Side-chain swaps in a nanobody against a DUF6624 domain-containing protein

The target is a DUF6624 domain-containing protein from Actinomycetes.

Target sequence: MGEEPADQGTEPSDLAYLIDRVRVGEKRPQLYGTQYHAPDGALVPRPIEDREHLDERRAQVGLEPHADYDRSMHELHG

Starting nanobody, numbered sequentially along the chain: QVQLQESGGGLVQAGGSLRLSCAASGNIDINYVMGWYRQAPGKEREFVAAIVDDGTTAYADSVKGRFTISRDNAKNTVYLQMNSLKPEDTAVYYCASVAYGYWGQGTQVTVSS

Structure prediction before any mutation:
Amino acid sequence: MGEEPADQGTEPSDLAYLIDRVRVGEKRPQLYGTQYHAPDGALVPRPIEDREHLDERRAQVGLEPHADYDRSMHELHG
Amino acid sequence: QVQLQESGGGLVQAGGSLRLSCAASGNIDINYVMGWYRQAPGKEREFVAAIVDDGTTAYADSVKGRFTISRDNAKNTVYLQMNSLKPEDTAVYYCASVAYGYWGQGTQVTVSS
Repeated sequence: MGEEPADQGTEPSDLAYLIDRVRVGEKRPQLYGTQYHAPDGALVPRPIEDREHLDERRAQVGLEPHADYDRSMHELHG
Repeated sequence: QVQLQESGGGLVQAGGSLRLSCAASGNIDINYVMGWYRQAPGKEREFVAAIVDDGTTAYADSVKGRFTISRDNAKNTVYLQMNSLKPEDTAVYYCASVAYGYWGQGTQVTVSS
């Protein structure tokens, strides 16, 4: 079960989801940590590029800190 | 503060090509995420293409395979190469610094059938 965002839109955060979907489809680490999977039944993000600066990148497109998003994902699915 | 200036718009026949430029000025490099959006008369603004500082690109389905976004960091400029233009591509095209919310004034593209 994937937690995919809504389709394309004009908001910066919508663009972040699109960019991550493109990178994951190309087998590349994602930039914003928006794409998740459950390889062993536990919901985890797909590989993320340069996690040290993840929250800086997220802030630039209007996304909350990844830890808060991750917590929300687990509360919804888990 | 960044100022964005689009250029390269104009009138072109269907099937033709145009190359739009977006020159950024001020104390901020074009960085992180730059995008092109368009707005046709009476319609909402819609996403066209985006480019990230590492070269990752994304496109709206309606333009995939026809439009190519690129950038030249030395010139602080983003480009949109538009090929195989259709009348439905007629719109004012806007360059945006997505991370910072800056928008250009727009350039008109008109595709005649």

Every structure and binding outcome here comes from prediction, and none from measurement.

The first mutant carries Y32W in CDR1 and A50V, T56K and Y59V in CDR2. Introducing these swaps into the binder decreases its predicted affinity for the target. Neither the starting design nor the mutant can be placed reliably on the target, so there are no contacts to explain the drop. The starting design remains the running best.

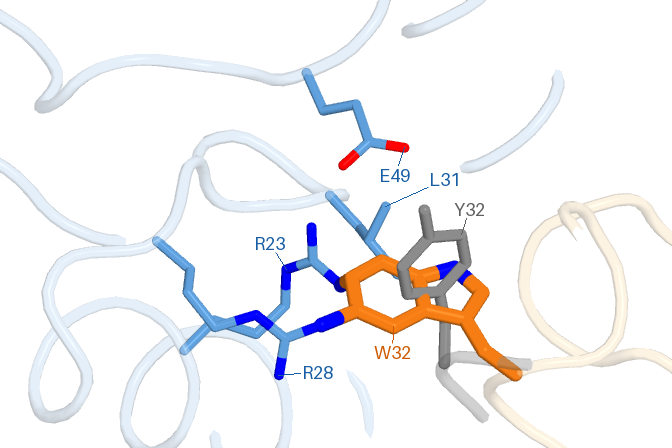
Y32W near target Arg23, Arg28, Leu31 and Glu49, with the old binder laid onto the new pose, the old side chain in gray, the new in orange and target residues in blue. In every panel, a dashed line is a polar contact in that particular model; the text counts only contacts that most of the models share.

Taken on their own, I28T in CDR1 and A58V in CDR2 appear to favor binding in the model. The binder now has a defined placement, with its Val58 against Leu18, Ile19 and Val22 on a target helix. Binder Thr28 makes no lasting contact. Valine's extra methyl groups plausibly cover this hydrophobic patch better than alanine can, though the two swaps are not tested apart. Both are carried into the new running best.

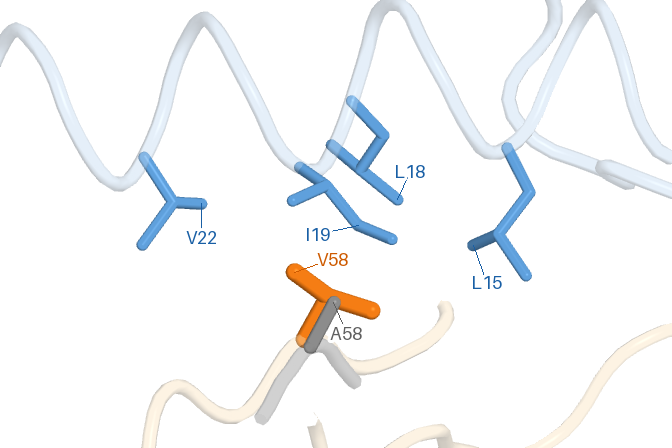
A58V with target Leu15, Leu18, Ile19 and Val22.

Introducing N31L in CDR1 and A99S in CDR3 is expected to leave binding about where it is. Binder position 31 has no steady partner as either asparagine or leucine. Binder Ala99 grazes target Gln60, and serine grazes both Gln60 and Val61, so the interface seems to gain or lose little. Neither swap is kept.

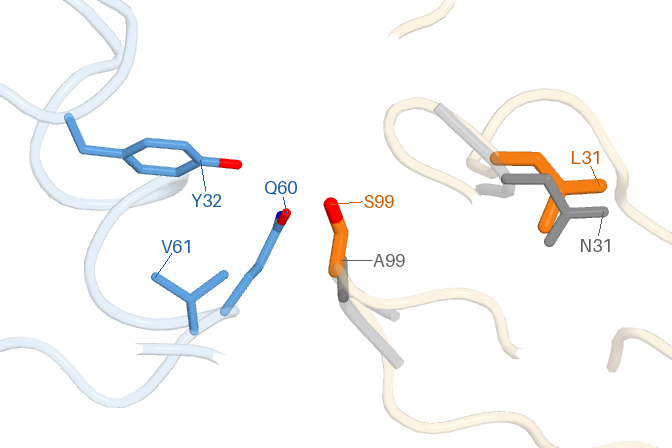
A99S and N31L with target Tyr32, Gln60 and Val61.

Basically, Y59I in CDR2 and A99L push predicted binding sharply downward. Binder Tyr59 has no regular contact to lose and Ala99 only brushes target Gln60, yet the mutant has no reliable placement. Leucine may be too bulky for a spot that accepts alanine and serine, or losing Tyr59 may unsettle CDR2. The running best stands.

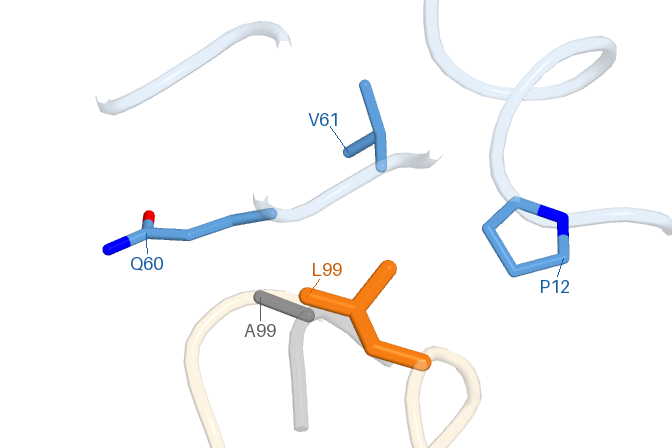
A99L with target Pro12, Gln60 and Val61.

Per the model, V58F and V98F together probably lower affinity a great deal. In the running best, binder Val58 rests on target Leu18, Ile19 and Val22, while Val98 in CDR3 meets target Pro12 and Leu15. With two phenylalanines, the binding geometry becomes uncertain. Both sites stay hydrophobic, which suggests that at least one lacks room for a ring. The valines stay.

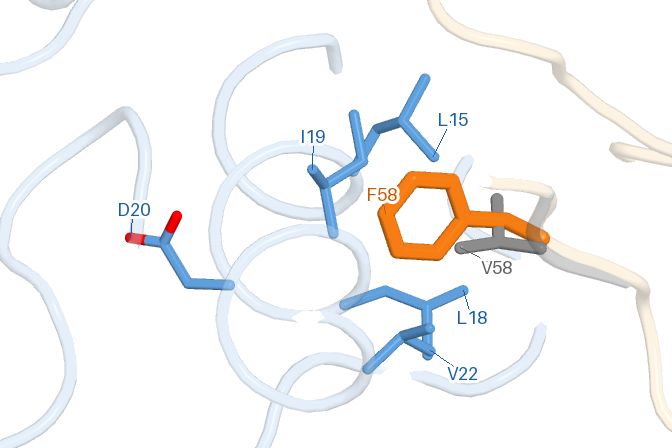
V58F, laid onto the earlier design's pose, with target Leu15, Leu18, Ile19, Asp20 and Val22.

Following N31L, T56V and A99S, the target is predicted to be bound far worse than by the running best. Binder Thr56, in CDR2, lies against target Arg23 and hydrogen-bonds to it and to Arg28; the mutant has no dependable pose. Since N31L and A99S together are about neutral, T56V is implicated in this background. Valine has threonine's shape without its hydroxyl, so the arginines probably lose a polar partner and get nothing in return. The mutant is dropped.

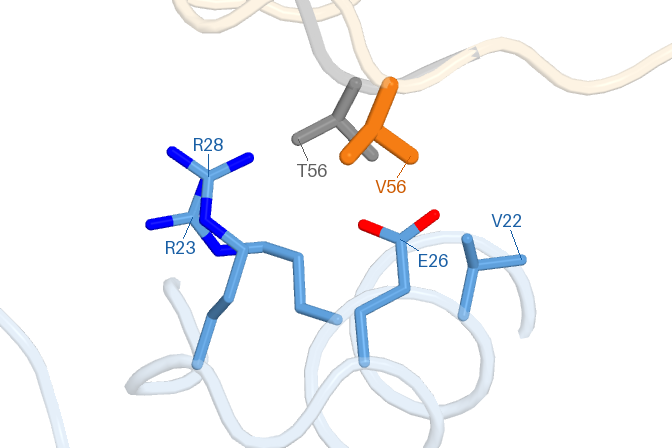
T56V with target Val22, Arg23, Glu26 and Arg28.

Introducing Y32G, V52D, V58A and Y100G into the binder greatly decreases its predicted affinity. These swaps span all three CDRs. Beforehand, binder Tyr32 leans on target Gln60 and binder Tyr100 hydrogen-bonds to it, while binder Val52 touches target Ile19 and Leu31 and binder Val58 covers the helical patch. Afterward, no clear arrangement emerges. Trimming three side chains probably removes too much contact surface, but no single swap can be blamed. None is retained.

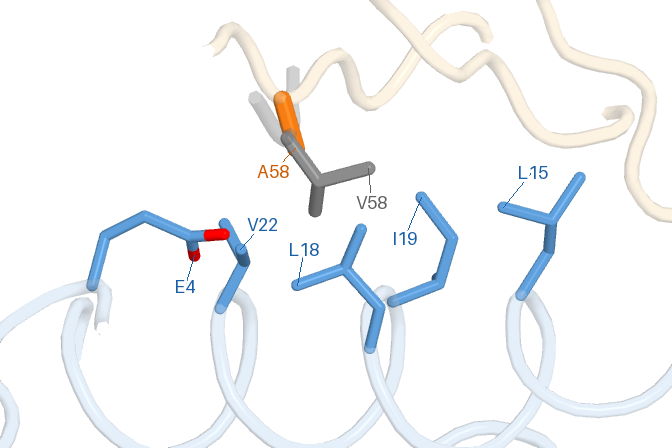
V58A with target Glu4, Leu15, Leu18, Ile19 and Val22.

Taken as a set, the CDR2 swaps A50T, T57I and Y59L appear to disfavor modelled binding. Binder Ala50 sits against target Leu15, binder Thr57 skims target Val22, and binder Tyr59 has no steady partner. The mutant's contacts cannot be read with confidence. A larger, more polar residue may fit poorly against Leu15, although the other swaps could matter as much. The running best is unchanged.

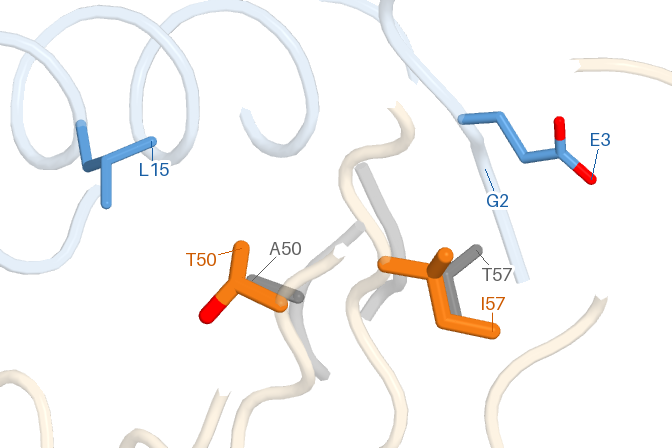
A50T and T57I with target Gly2, Glu3 and Leu15.

Introducing D54W, V58F and Y100Q is expected to lower binding. Binder Asp54, in CDR2, forms salt bridges with target Arg23 and Arg28, despite lying near the like-charged target Glu49. Tryptophan would relieve that repulsion but cannot make the bridges. The mutant also enlarges binder Val58 and replaces the tyrosine that hydrogen-bonds to target Gln60. It finds no settled position, leaving several possible causes, and is set aside.

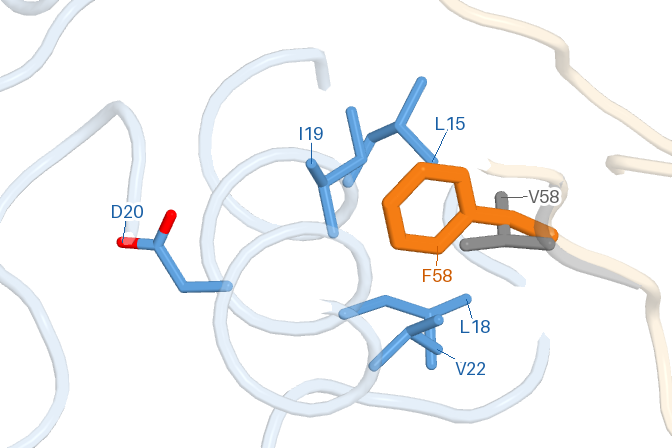
V58F, superposed on the earlier design's pose, beside target Leu15, Leu18, Ile19, Asp20 and Val22.

Basically, Y32L and D54H push computed binding a long way downward. They remove the binder's Tyr32 ring from target Gln60 and its Asp54 carboxylate from target Arg23 and Arg28, and no trustworthy pose remains. Histidine, like tryptophan, offers the arginines no negative charge, which could account for part of both losses. Neither swap goes forward.

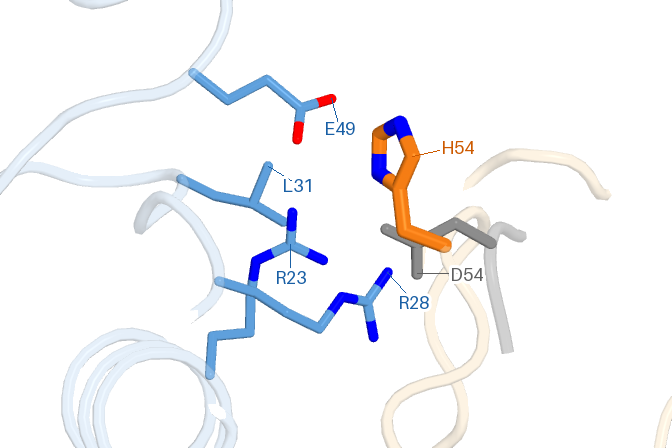
D54H, laid onto the earlier design's pose, with target Arg23, Arg28, Leu31 and Glu49.

Per the model, the combination of Y32I, V52D and T56V probably boosts affinity. Binder Ile32 lies against target Arg57, whereas the tyrosine meets Gln60. Binder Asp52 gives up valine's contact with target Ile19, keeps Leu31 and adds a salt bridge to Arg23. Binder Val56 loses threonine's hydrogen bonds but nestles against target Val22, Arg23 and Arg28. Elsewhere, binder Asp54 loses its bridge to target Arg28, and binder Asp53 comes near the negative charge of target Glu49.

V52D and T56V each appear in an earlier mutant with much weaker predicted binding, so context matters. One reading is that Asp52 takes over as a polar partner for Arg23, freeing position 56 to pack against the arginines' nonpolar stems. The share due to Y32I is unknown. All three swaps join the running best.

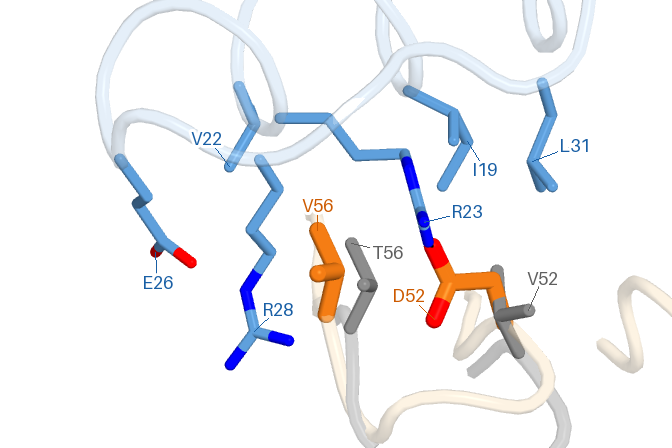
T56V and V52D with target Ile19, Val22, Arg23, Glu26, Arg28 and Leu31.

Following A50L, D54R, T57N and V58L, all in CDR2, the target is expected to be bound much more weakly than by the running best. Binder Ala50 and Val58 already fit against target Leu15, Leu18 and Ile19, so leucines may crowd the helix. D54R puts a positive charge where the binder pairs with target Arg23, while T57N alters only a glancing contact with target Val22. The mutant has no reliable pose in which to check these explanations, and it is discarded.

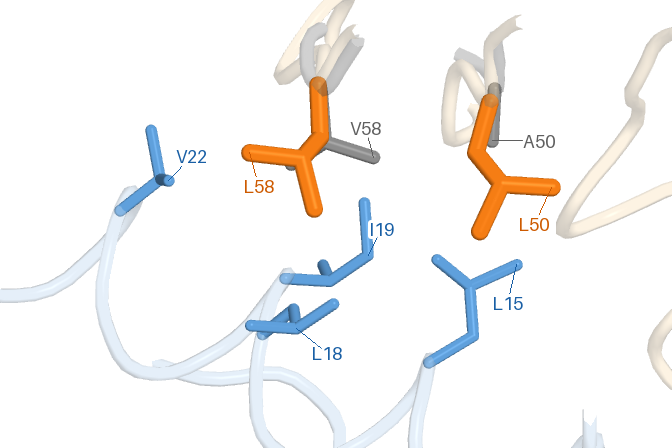
V58L and A50L, laid onto the earlier design's pose, with target Leu15, Leu18, Ile19 and Val22.

Introducing D53N, V56I, V58A and A99T into the binder sharply decreases its computed affinity. Neutralizing binder Asp53 should ease repulsion from target Glu49, but the other swaps resize binder residues that are in contact: Val56 at target Val22 and the arginines, Val58 at target Leu18 and Ile19, and Ala99 at target Gln60. The placement becomes uncertain, perhaps because disturbed packing outweighs any electrostatic relief. The running best holds.

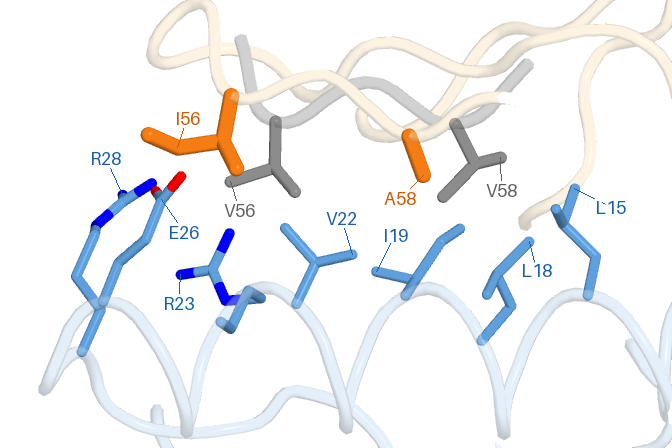
V56I and V58A with target Leu15, Leu18, Ile19, Val22, Arg23, Glu26 and Arg28.

Taken together, I32V, D52S, V58A and Y100F appear to disfavor predicted binding strongly. Serine cannot keep binder Asp52's salt bridge to target Arg23, and the side chains facing target Arg57 and the Leu18 and Ile19 patch both shrink. Binder position 100, beside target Gln60, loses only a hydroxyl. No convincing complex forms, and the swaps are dropped. Every mutant with V58A fares badly, consistent with a need for valine's reach, though that swap never comes alone.

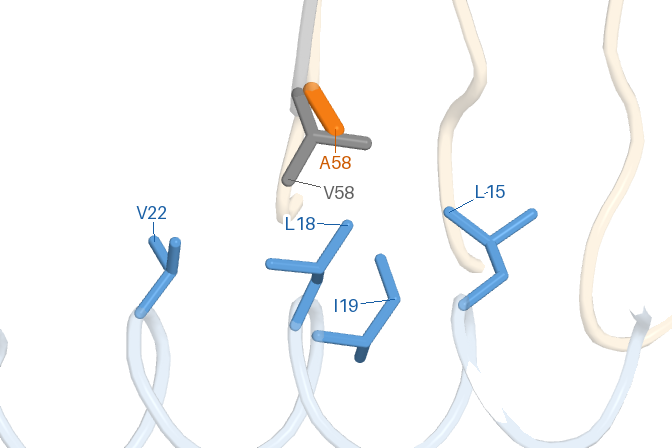
V58A, laid onto the earlier design's pose, with target Leu15, Leu18, Ile19 and Val22.

Introducing I30N, T57A, A99S and Y100L is predicted to raise binding by a large margin. In CDR1, binder Ile30 has no steady contact, whereas Asn30 hydrogen-bonds to target Glu56. Binder Ala57 skims target Val22 just as threonine does. In CDR3, packing against target Gln60 gives way to light touches from Ser99 and Leu100, with the serine also brushing target Tyr32. Elsewhere, binder Val33 gains contact with target Ile19, and binder Asp53 is no longer close to target Glu49.

An amide suits the Glu56 carboxylate, and the indirect changes suggest a small reseating with better packing and less repulsion. The individual swaps' contributions cannot be separated. All four enter the running best.

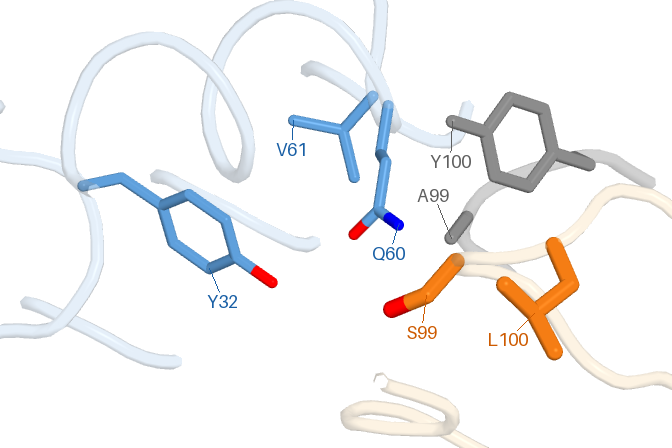
A99S and Y100L with target Tyr32, Gln60 and Val61.

Basically, V33K in CDR1 and D54Y push modelled binding steeply downward. Binder Val33 rests on target Ile19 and binder Asp54 pairs with target Arg23; with both replaced, the binder has no clear seat. Lysine would bring a charge onto a hydrophobic surface, and tyrosine cannot form the salt bridge, so either may be costly. Neither is kept.

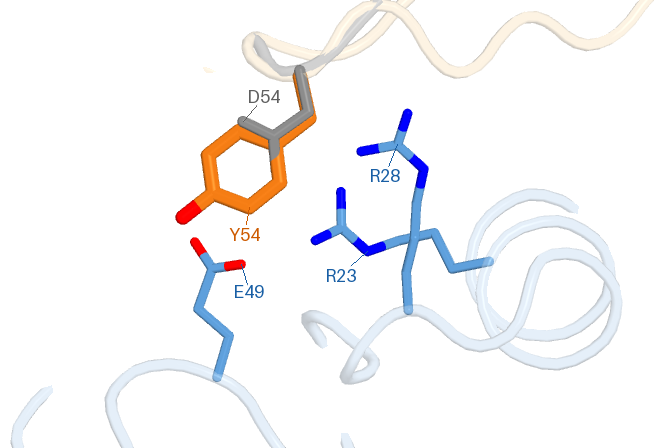
D54Y, laid onto the earlier design's pose, with target Arg23, Arg28 and Glu49.

Per the model, V33K with V56M probably lowers affinity severely. The pose is again unreliable, even with binder Asp54 intact. That adds to the suspicion against lysine beside target Ile19, but a long, flexible methionine may also fit poorly where binder Val56 meets target Val22, Arg23 and Arg28. The running best stays as it is.

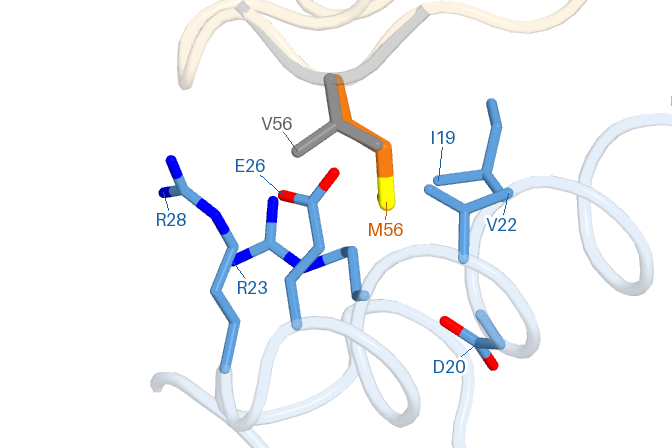
V56M, laid onto the earlier design's pose, with target Ile19, Asp20, Val22, Arg23, Glu26 and Arg28.

The overall best design carries I28T, I30N, Y32I, V52D, T56V, T57A, A58V, A99S and Y100L. It is predicted to bind far better than the starting nanobody, with moderate confidence in its interface.

Final sequence: QVQLQESGGGLVQAGGSLRLSCAASGNTDNNIVMGWYRQAPGKEREFVAAIDDDGVAVYADSVKGRFTISRDNAKNTVYLQMNSLKPEDTAVYYCASVSLGYWGQGTQVTVSS

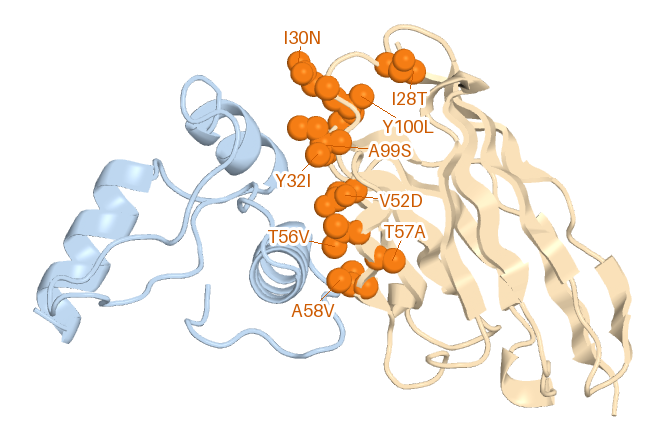
The whole final complex, with the target in pale blue, the binder in pale orange and side chains that differ from the start as orange spheres.

The predictions favor a binder that covers the target's hydrophobic helix mostly with compact nonpolar side chains. Binder Val58 lies on target Leu18, Ile19 and Val22, binder Val33 on Ile19, binder Ala50 on Leu15, and binder Val98 on Pro12 and Leu15. Framework Phe47, never varied, adds contact with target Gly9, Thr10 and Leu15. Around target Arg23, they favor aspartates at binder positions 52 and 54, with valine at 56 succeeding only in the company of Asp52 and Ile32. In CDR1, the favored design offers a hydrogen-bond donor at 30 to target Glu56 and an aliphatic side chain at 32 to target Arg57. Close packing on target Gln60 seems dispensable.

The predictions disfavor mutants that enlarge binder positions 50, 58 or 98, shrink Val58, lengthen Val56, go beyond serine's size at 99, put lysine at 33, or take away either acid facing target Arg23. These preferences come from swaps made in groups, so they are best applied with the neighboring residues in mind.